The starting design is a nanobody that lies against the protein component of ribonuclease P from Chloroflexota, touching it with all three CDR loops. The effects described here come from predicted structures, and real binding may differ.

Target sequence: MRREQRLRHRKDFAAAYRQGRTQGNQFLVVRVRPNGTGVTRFGFVAGKIVGGAVVRNRVKRQLREAARSIPTAAGLDIVIGARKSSAAVDYRKLRQALAALIKRADAAPPGAGPSNGQEQA

Starting nanobody: QVQLQESGGGLVQAGGSLKLSCTASGLISHIYAMGWFRQIARKKREFVASIIVQFDVANYLDSVKGRFIISRDDAKNTLYLQMNSLKPEDTAVYYCAALEDVSFYDRAEFYDYWGQGTQVTVSS

Predicted complex (target, then binder):
Amino acid sequence: MRREQRLRHRKDFAAAYRQGRTQGNQFLVVRVRPNGTGVTRFGFVAGKIVGGAVVRNRVKRQLREAARSIPTAAGLDIVIGARKSSAAVDYRKLRQALAALIKRADAAPPGAGPSNGQEQA
Amino acid sequence: QVQLQESGGGLVQAGGSLKLSCTASGLISHIYAMGWFRQIARKKREFVASIIVQFDVANYLDSVKGRFIISRDDAKNTLYLQMNSLKPEDTAVYYCAALEDVSFYDRAEFYDYWGQGTQVTVSS
Repeated sequence: MRREQRLRHRKDFAAAYRQGRTQGNQFLVVRVRPNGTGVTRFGFVAGKIVGGAVVRNRVKRQLREAARSIPTAAGLDIVIGARKSSAAVDYRKLRQALAALIKRADAAPPGAGPSNGQEQA
Repeated sequence: QVQLQESGGGLVQAGGSLKLSCTASGLISHIYAMGWFRQIARKKREFVASIIVQFDVANYLDSVKGRFIISRDDAKNTLYLQMNSLKPEDTAVYYCAALEDVSFYDRAEFYDYWGQGTQVTVSS
């Protein structure tokens, strides 16, 4: 994931927590807000409840790859929080969970169809 | 499991200040968020303020924003709520709460651990 697509500053995480549209499922919680730019940025959160450092890094890596592969609208800050149960599922299920939340949070591009459950060639 | 103990409630005149404390003990290393909720009579517990532990990010109910300050002392495992410019409508039982997993920080039904509550009474 490109550096300009990464949410890095504490103030931007804070803004997403205070002002973002929030959607969740059993694996993930996302917070989405407009950022006033043309570039969508992603922040990833995995607390100690998810597991040790190896597990947390694996889950964050899987979520970065999932986020890269899922179409999103421009100009959003998207904070993706991993829940405890996310450590026990494979990449495909994690990607499906994220795609569903991006759609429910109105973060998909205009006119985009359902993205969860669709196979990639 | 986590135990929470509130203190610092009491009677204060309108315009006055109080500082609430909440000491946490037990398995606290996994806490995602800590917060304050309040309950007036038999109504639902109302979100007051929270802090996301990892980023030290504070969030507030709109009606207390600018008057209340949430903070933490990690060395003492203590959450604080500084309440300034108190109004009679701030009268309630105040509860400290802790949320273990990533979830909605401003919704009481998602919080896993609760203190016993401390009464704050603001006289006109």

Numbering runs sequentially along each chain, not by an antibody scheme. In CDR1, His30 rests against the target's Lys48 and Ile49. CDR2 covers the helix bearing Phe13, Ala14, Tyr17 and Arg18. CDR3 crosses the target's strands, reaching Arg31 and the loop residue Arg83. Each candidate is made from, and compared with, the parent sequence, the best design so far.

The first candidate has methionine in place of Tyr32, tyrosine in place of Asp101, serine in place of Val102 and tryptophan in place of Ser103. It is predicted to bind far worse. The parent's Asp101 forms a salt bridge with target Arg83, which tyrosine cannot replace, but no reliable pose emerges to show which mutation matters.

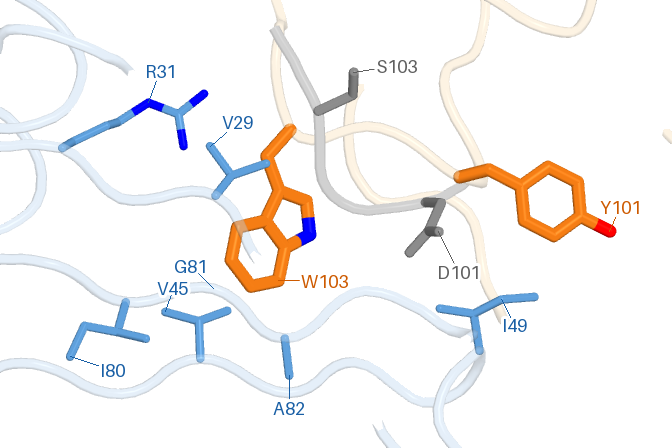
Tryptophan 103 and tyrosine 101, overlaid on the parent's pose near target Val29, Arg31 and Ile49, with old side chains gray, new ones orange and target residues blue. In every panel, a dashed line is a polar contact in that particular model; the discussion ignores those that don't recur across predictions.

With aspartate in place of Asn59 and arginine in place of Tyr105, predicted binding is weaker. Position 59 loses its contact with target Arg18. Tyr105 lay against target Tyr17 and Arg31, whereas arginine brings a positive charge close to Arg31. Repulsion may explain why Ser103 also loses its backbone hydrogen bond to that residue.

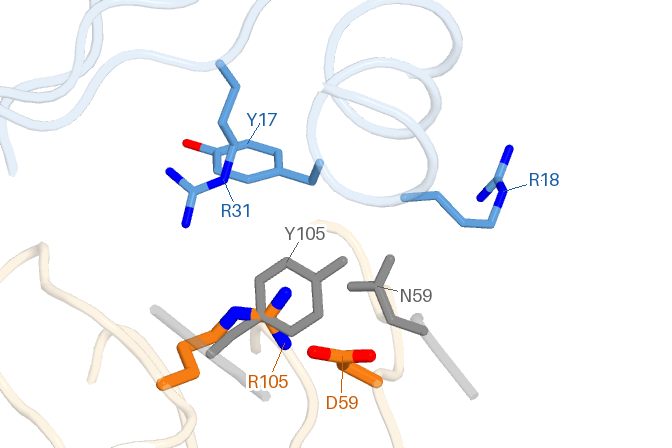
Arginine 105 and aspartate 59 with target Tyr17, Arg18 and Arg31.

Leucine in place of Tyr32, methionine in place of Phe55, asparagine in place of Glu100 and leucine in place of Asp101 give what is expected to be a much weaker binder. Its placement is uncertain. Acidic groups are removed beside a basic surface, as is the ring that sat among target Phe13, Tyr17 and Val45.

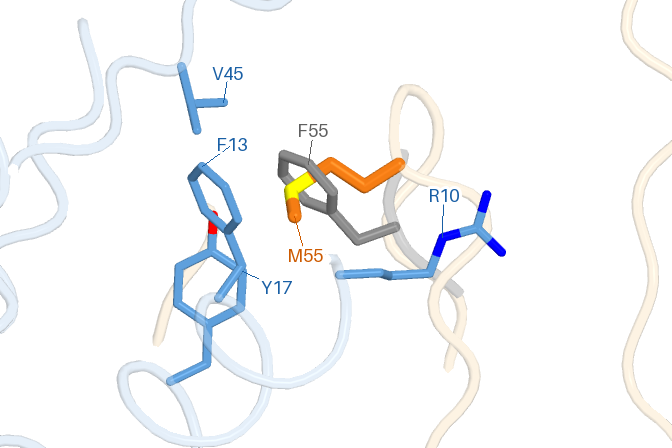
Methionine 55 with target Phe13, Tyr17 and Val45.

The next candidate carries tyrosine in place of Phe55 and valine in place of Ser103. Predicted binding is far weaker, with no dependable pose. A hydroxyl may suit Phe55's largely nonpolar site poorly, or a branched side chain may disturb the backbone with which Ser103 hydrogen-bonds to target Arg31.

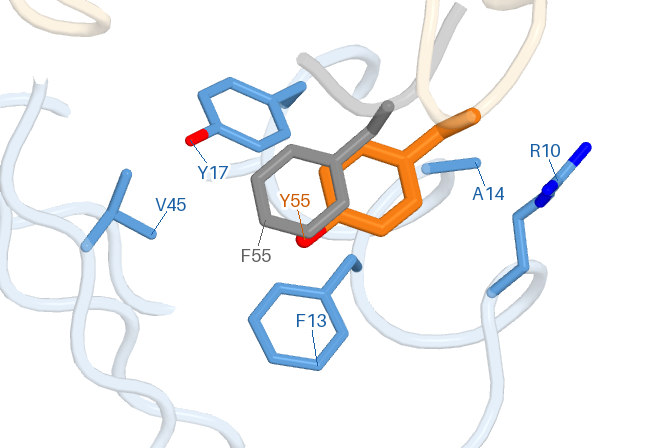
Tyrosine 55 with target Phe13, Ala14, Tyr17 and Val45.

Methionine in place of Tyr32, glutamate in place of Phe55, methionine in place of Val57 and glycine in place of Tyr105 are together predicted to bind much worse. The complex is left undefined. Stripping away the aromatic rings around target Tyr17 and putting a charge in a hydrophobic site are both plausible causes.

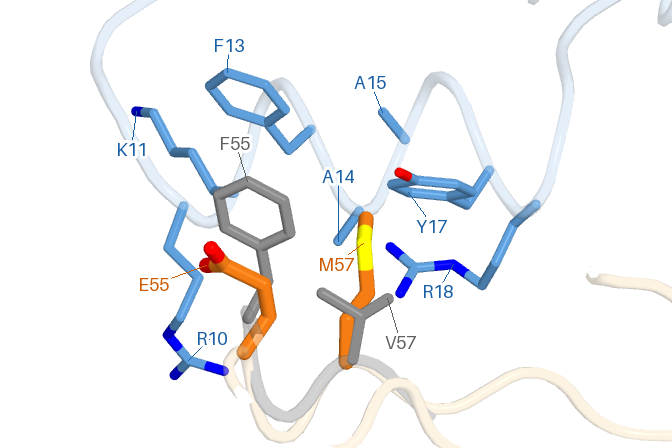
Glutamate 55 and methionine 57, overlaid on the parent's pose near target Phe13, Ala14 and Tyr17.

A candidate with isoleucine in place of Val57 and valine in place of Phe104 is expected to be a weaker binder. The original residues touch target Ala14 and Thr22, respectively. Both replacements remain hydrophobic, so shape may matter, although the pose is too uncertain to tell.

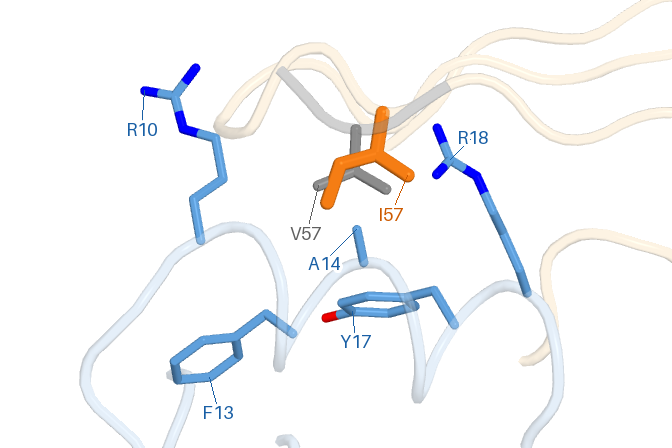
Isoleucine 57 with target Ala14, Tyr17 and Arg18.

With threonine in place of Asp101 as the only mutation, predicted binding is far weaker. Aspartate paired with target Arg83, touched Ile49 and hydrogen-bonded to the backbone of Lys84. Neutral threonine cannot form a salt bridge, and the absence of any convincing pose suggests that the aspartate anchors CDR3.

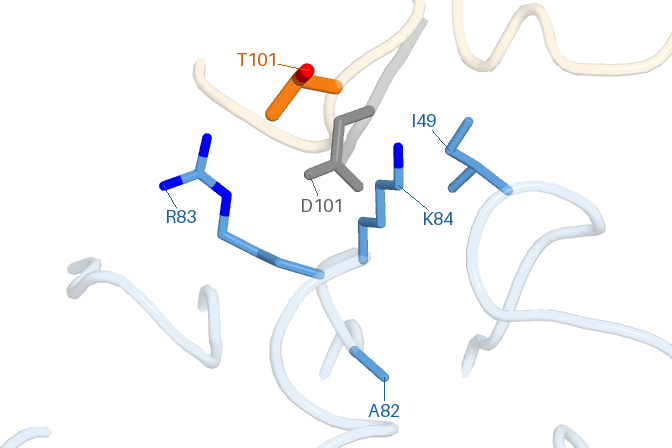
Threonine 101, overlaid on the parent's pose near target Ile49, Arg83 and Lys84.

Another candidate combines valine in place of Ser29, tyrosine in place of Asp101, tryptophan in place of Phe104 and arginine in place of Tyr105. It is predicted to bind far worse and finds no settled position. Losing the partner of target Arg83 could suffice, and arginine may again be unwelcome near Arg31.

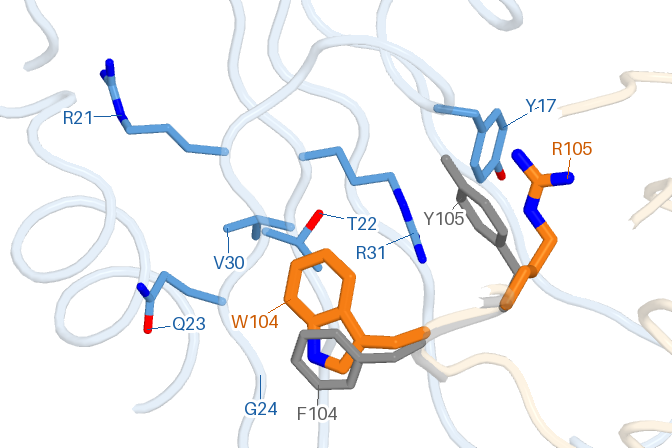
Tryptophan 104 and arginine 105, overlaid on the parent's pose near target Tyr17, Thr22 and Arg31.

Methionine in place of Phe55, alanine in place of Val57, asparagine in place of Ser103 and tyrosine in place of Phe104 make predicted binding much weaker. The CDR2 mutations offer less hydrophobic surface to target Phe13, Ala14 and Tyr17, but without a trustworthy pose their share of the loss is unknown.

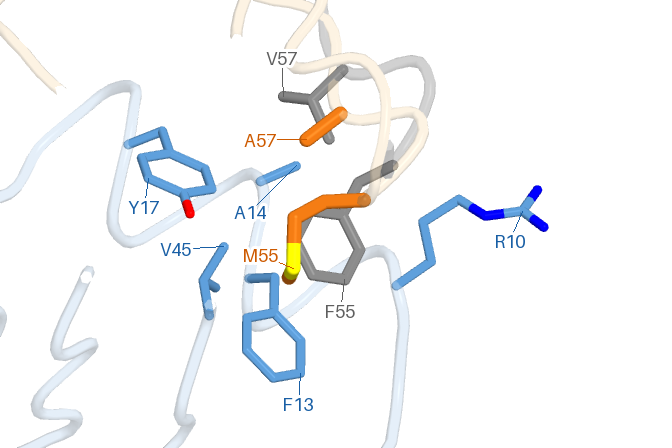
Methionine 55 and alanine 57 with target Phe13, Ala14 and Tyr17.

Histidine in place of Tyr32, on its own, is predicted to bind better. The tyrosine only grazed target Tyr17 and Arg31, while the smaller ring rests against Tyr17 and hydrogen-bonds to it. This apparently outweighs Val102's lost contacts with target Val29 and Ala82 and its lost backbone bond to Arg83. This candidate becomes the parent sequence.

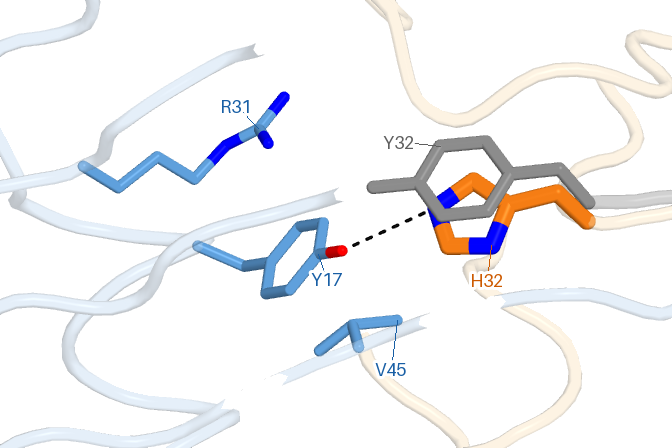
Histidine 32 with target Tyr17, Arg31 and Val45.

With tryptophan in place of His32, threonine in place of Ile52, isoleucine in place of Val57 and tyrosine in place of Phe104, the design is expected to be a far weaker binder. Tryptophan lies against target Val45 and Gly47, giving up the hydrogen bond to Tyr17, a likely cost. Thr52 still touches target Tyr17, and Tyr104 keeps Thr22 but loses Gly24.

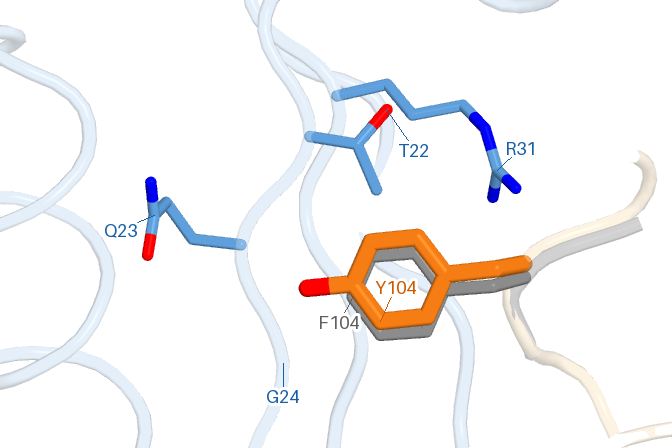
Tyrosine 104 with target Thr22, Gly24 and Arg31.

Next come glutamate in place of His30, arginine in place of His32, valine in place of Ile52 and glutamate in place of Asp101. Predicted binding is much weaker. Glu30 still meets target Lys48, but Arg32 lacks the histidine's hold on Tyr17. Glu101 keeps the salt bridge to target Arg83 while losing the hydrogen bond to the Lys84 backbone.

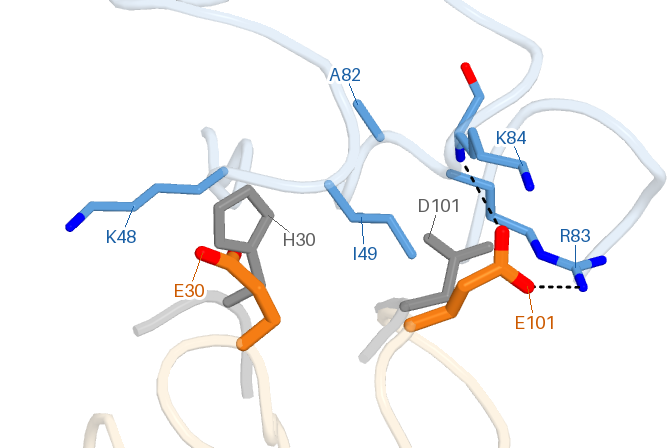
Glutamates 101 and 30 with target Lys48, Ile49, Arg83 and Lys84.

The single mutation of leucine in place of Ile52 is predicted to bind far worse. Leucine still touches target Tyr17, but the binder's His32 and Phe55 both lose contact with that ring. Moving the side chain's branch point seems enough to upset the cluster around it.

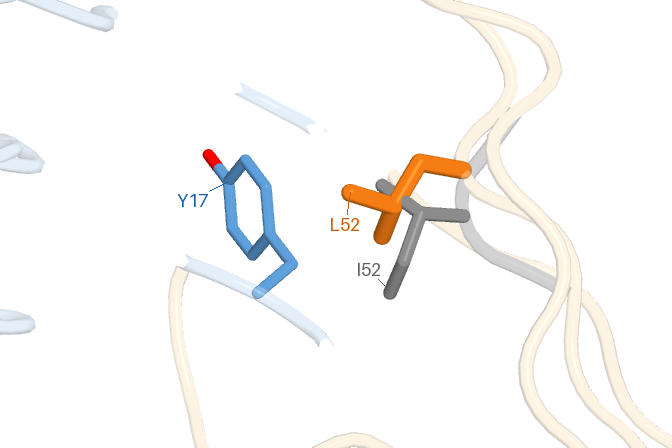
Leucine 52 with target Tyr17.

Lysine in place of Gln54, lysine in place of Leu99, phenylalanine in place of Tyr105 and leucine in place of Phe110 make predicted binding stronger. Lys54 gains a backbone hydrogen bond to target Arg10, Val102 gains one to Arg31, and Val57 reaches Tyr17. Hydrogen bonds from position 105 to the target's Tyr17 backbone and from Asp101 to its Lys84 backbone are lost, and positions 99 and 110 make little or no contact. No single mutation can be credited, and all four pass into the new parent sequence.

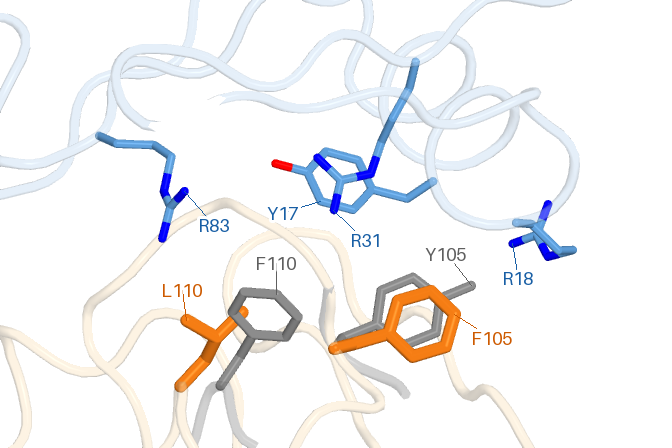
Phenylalanine 105 and leucine 110 with target Tyr17, Arg31 and Arg83.

Glutamate in place of Asp101, this time alone, is expected to give a much weaker binder. The salt bridge with target Arg83 survives, yet His32 loses its hydrogen bond to Tyr17 and Ser103 its backbone bond to Arg31. The extra methylene probably shifts the nanobody, so charge alone is insufficient.

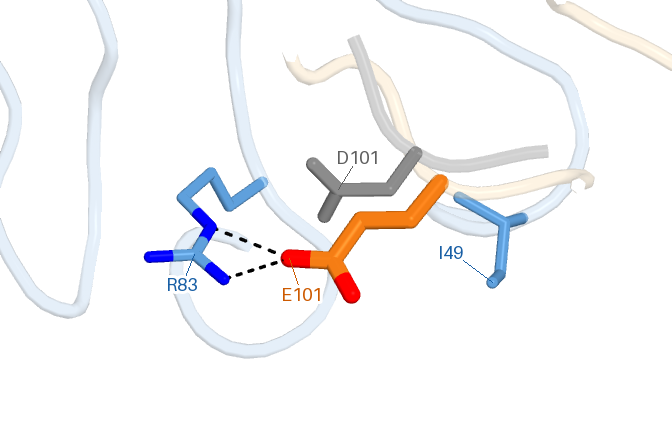
Glutamate 101 with target Ile49 and Arg83.

A candidate with phenylalanine in place of Val102 and phenylalanine in place of Ser103 is predicted to bind far worse, and cannot be placed with confidence. The parent's small residues lie close to target Val29, Gly81 and Ala82, with their backbones bonded to Arg31. Large rings probably prevent so close an approach.

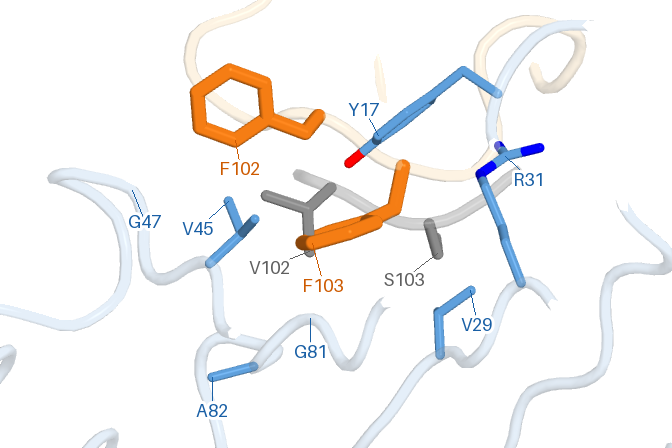
Phenylalanines 102 and 103 with target Val29, Arg31, Gly81 and Ala82.

With valine in place of Ile52 and lysine in place of Asn59, predicted binding is stronger. Valine keeps isoleucine's branching and its contact with target Tyr17. Where asparagine only brushed the helix, lysine lies along target Arg18 and hydrogen-bonds to the Tyr17 backbone. Phe105 also settles against target Tyr17 and Arg31. Both mutations are kept, though their separate contributions are unknown.

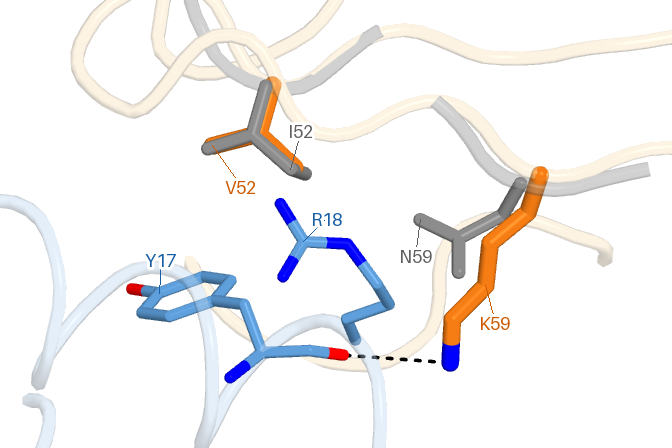
Lysine 59 and valine 52 with target Tyr17 and Arg18.

This last candidate is the best overall, with a confidently modelled interface, and is predicted to bind far better than the starting design.

Final nanobody: QVQLQESGGGLVQAGGSLKLSCTASGLISHIHAMGWFRQIARKKREFVASIVVKFDVAKYLDSVKGRFIISRDDAKNTLYLQMNSLKPEDTAVYYCAAKEDVSFFDRAELYDYWGQGTQVTVSS

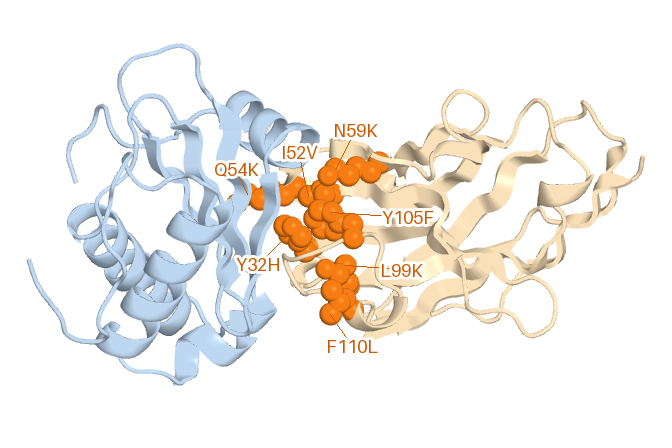
The final complex, target pale blue and binder pale orange, with side chains that differ from the start as orange spheres.

The predictions favor a binder that surrounds target Tyr17, using histidine at position 32 for a hydrogen bond, valine or isoleucine at 52, valine at 57 and phenylalanine at 105. Phenylalanine at 55 covers the adjoining Phe13 and Val45, though it was never varied alone. Lysines at 54 and 59 are compatible with this basic helix, forming hydrogen bonds that involve backbone atoms. In CDR3, the predictions favor aspartate at 101 opposite target Arg83, with small residues at 102 and 103 whose backbones can reach Arg31.

Single mutations argue most clearly against threonine or glutamate at binder position 101 and leucine at 52. Combined mutations suggest also avoiding bulk at 102 and 103, tryptophan or arginine at 32, and a positive charge at 105 beside target Arg31.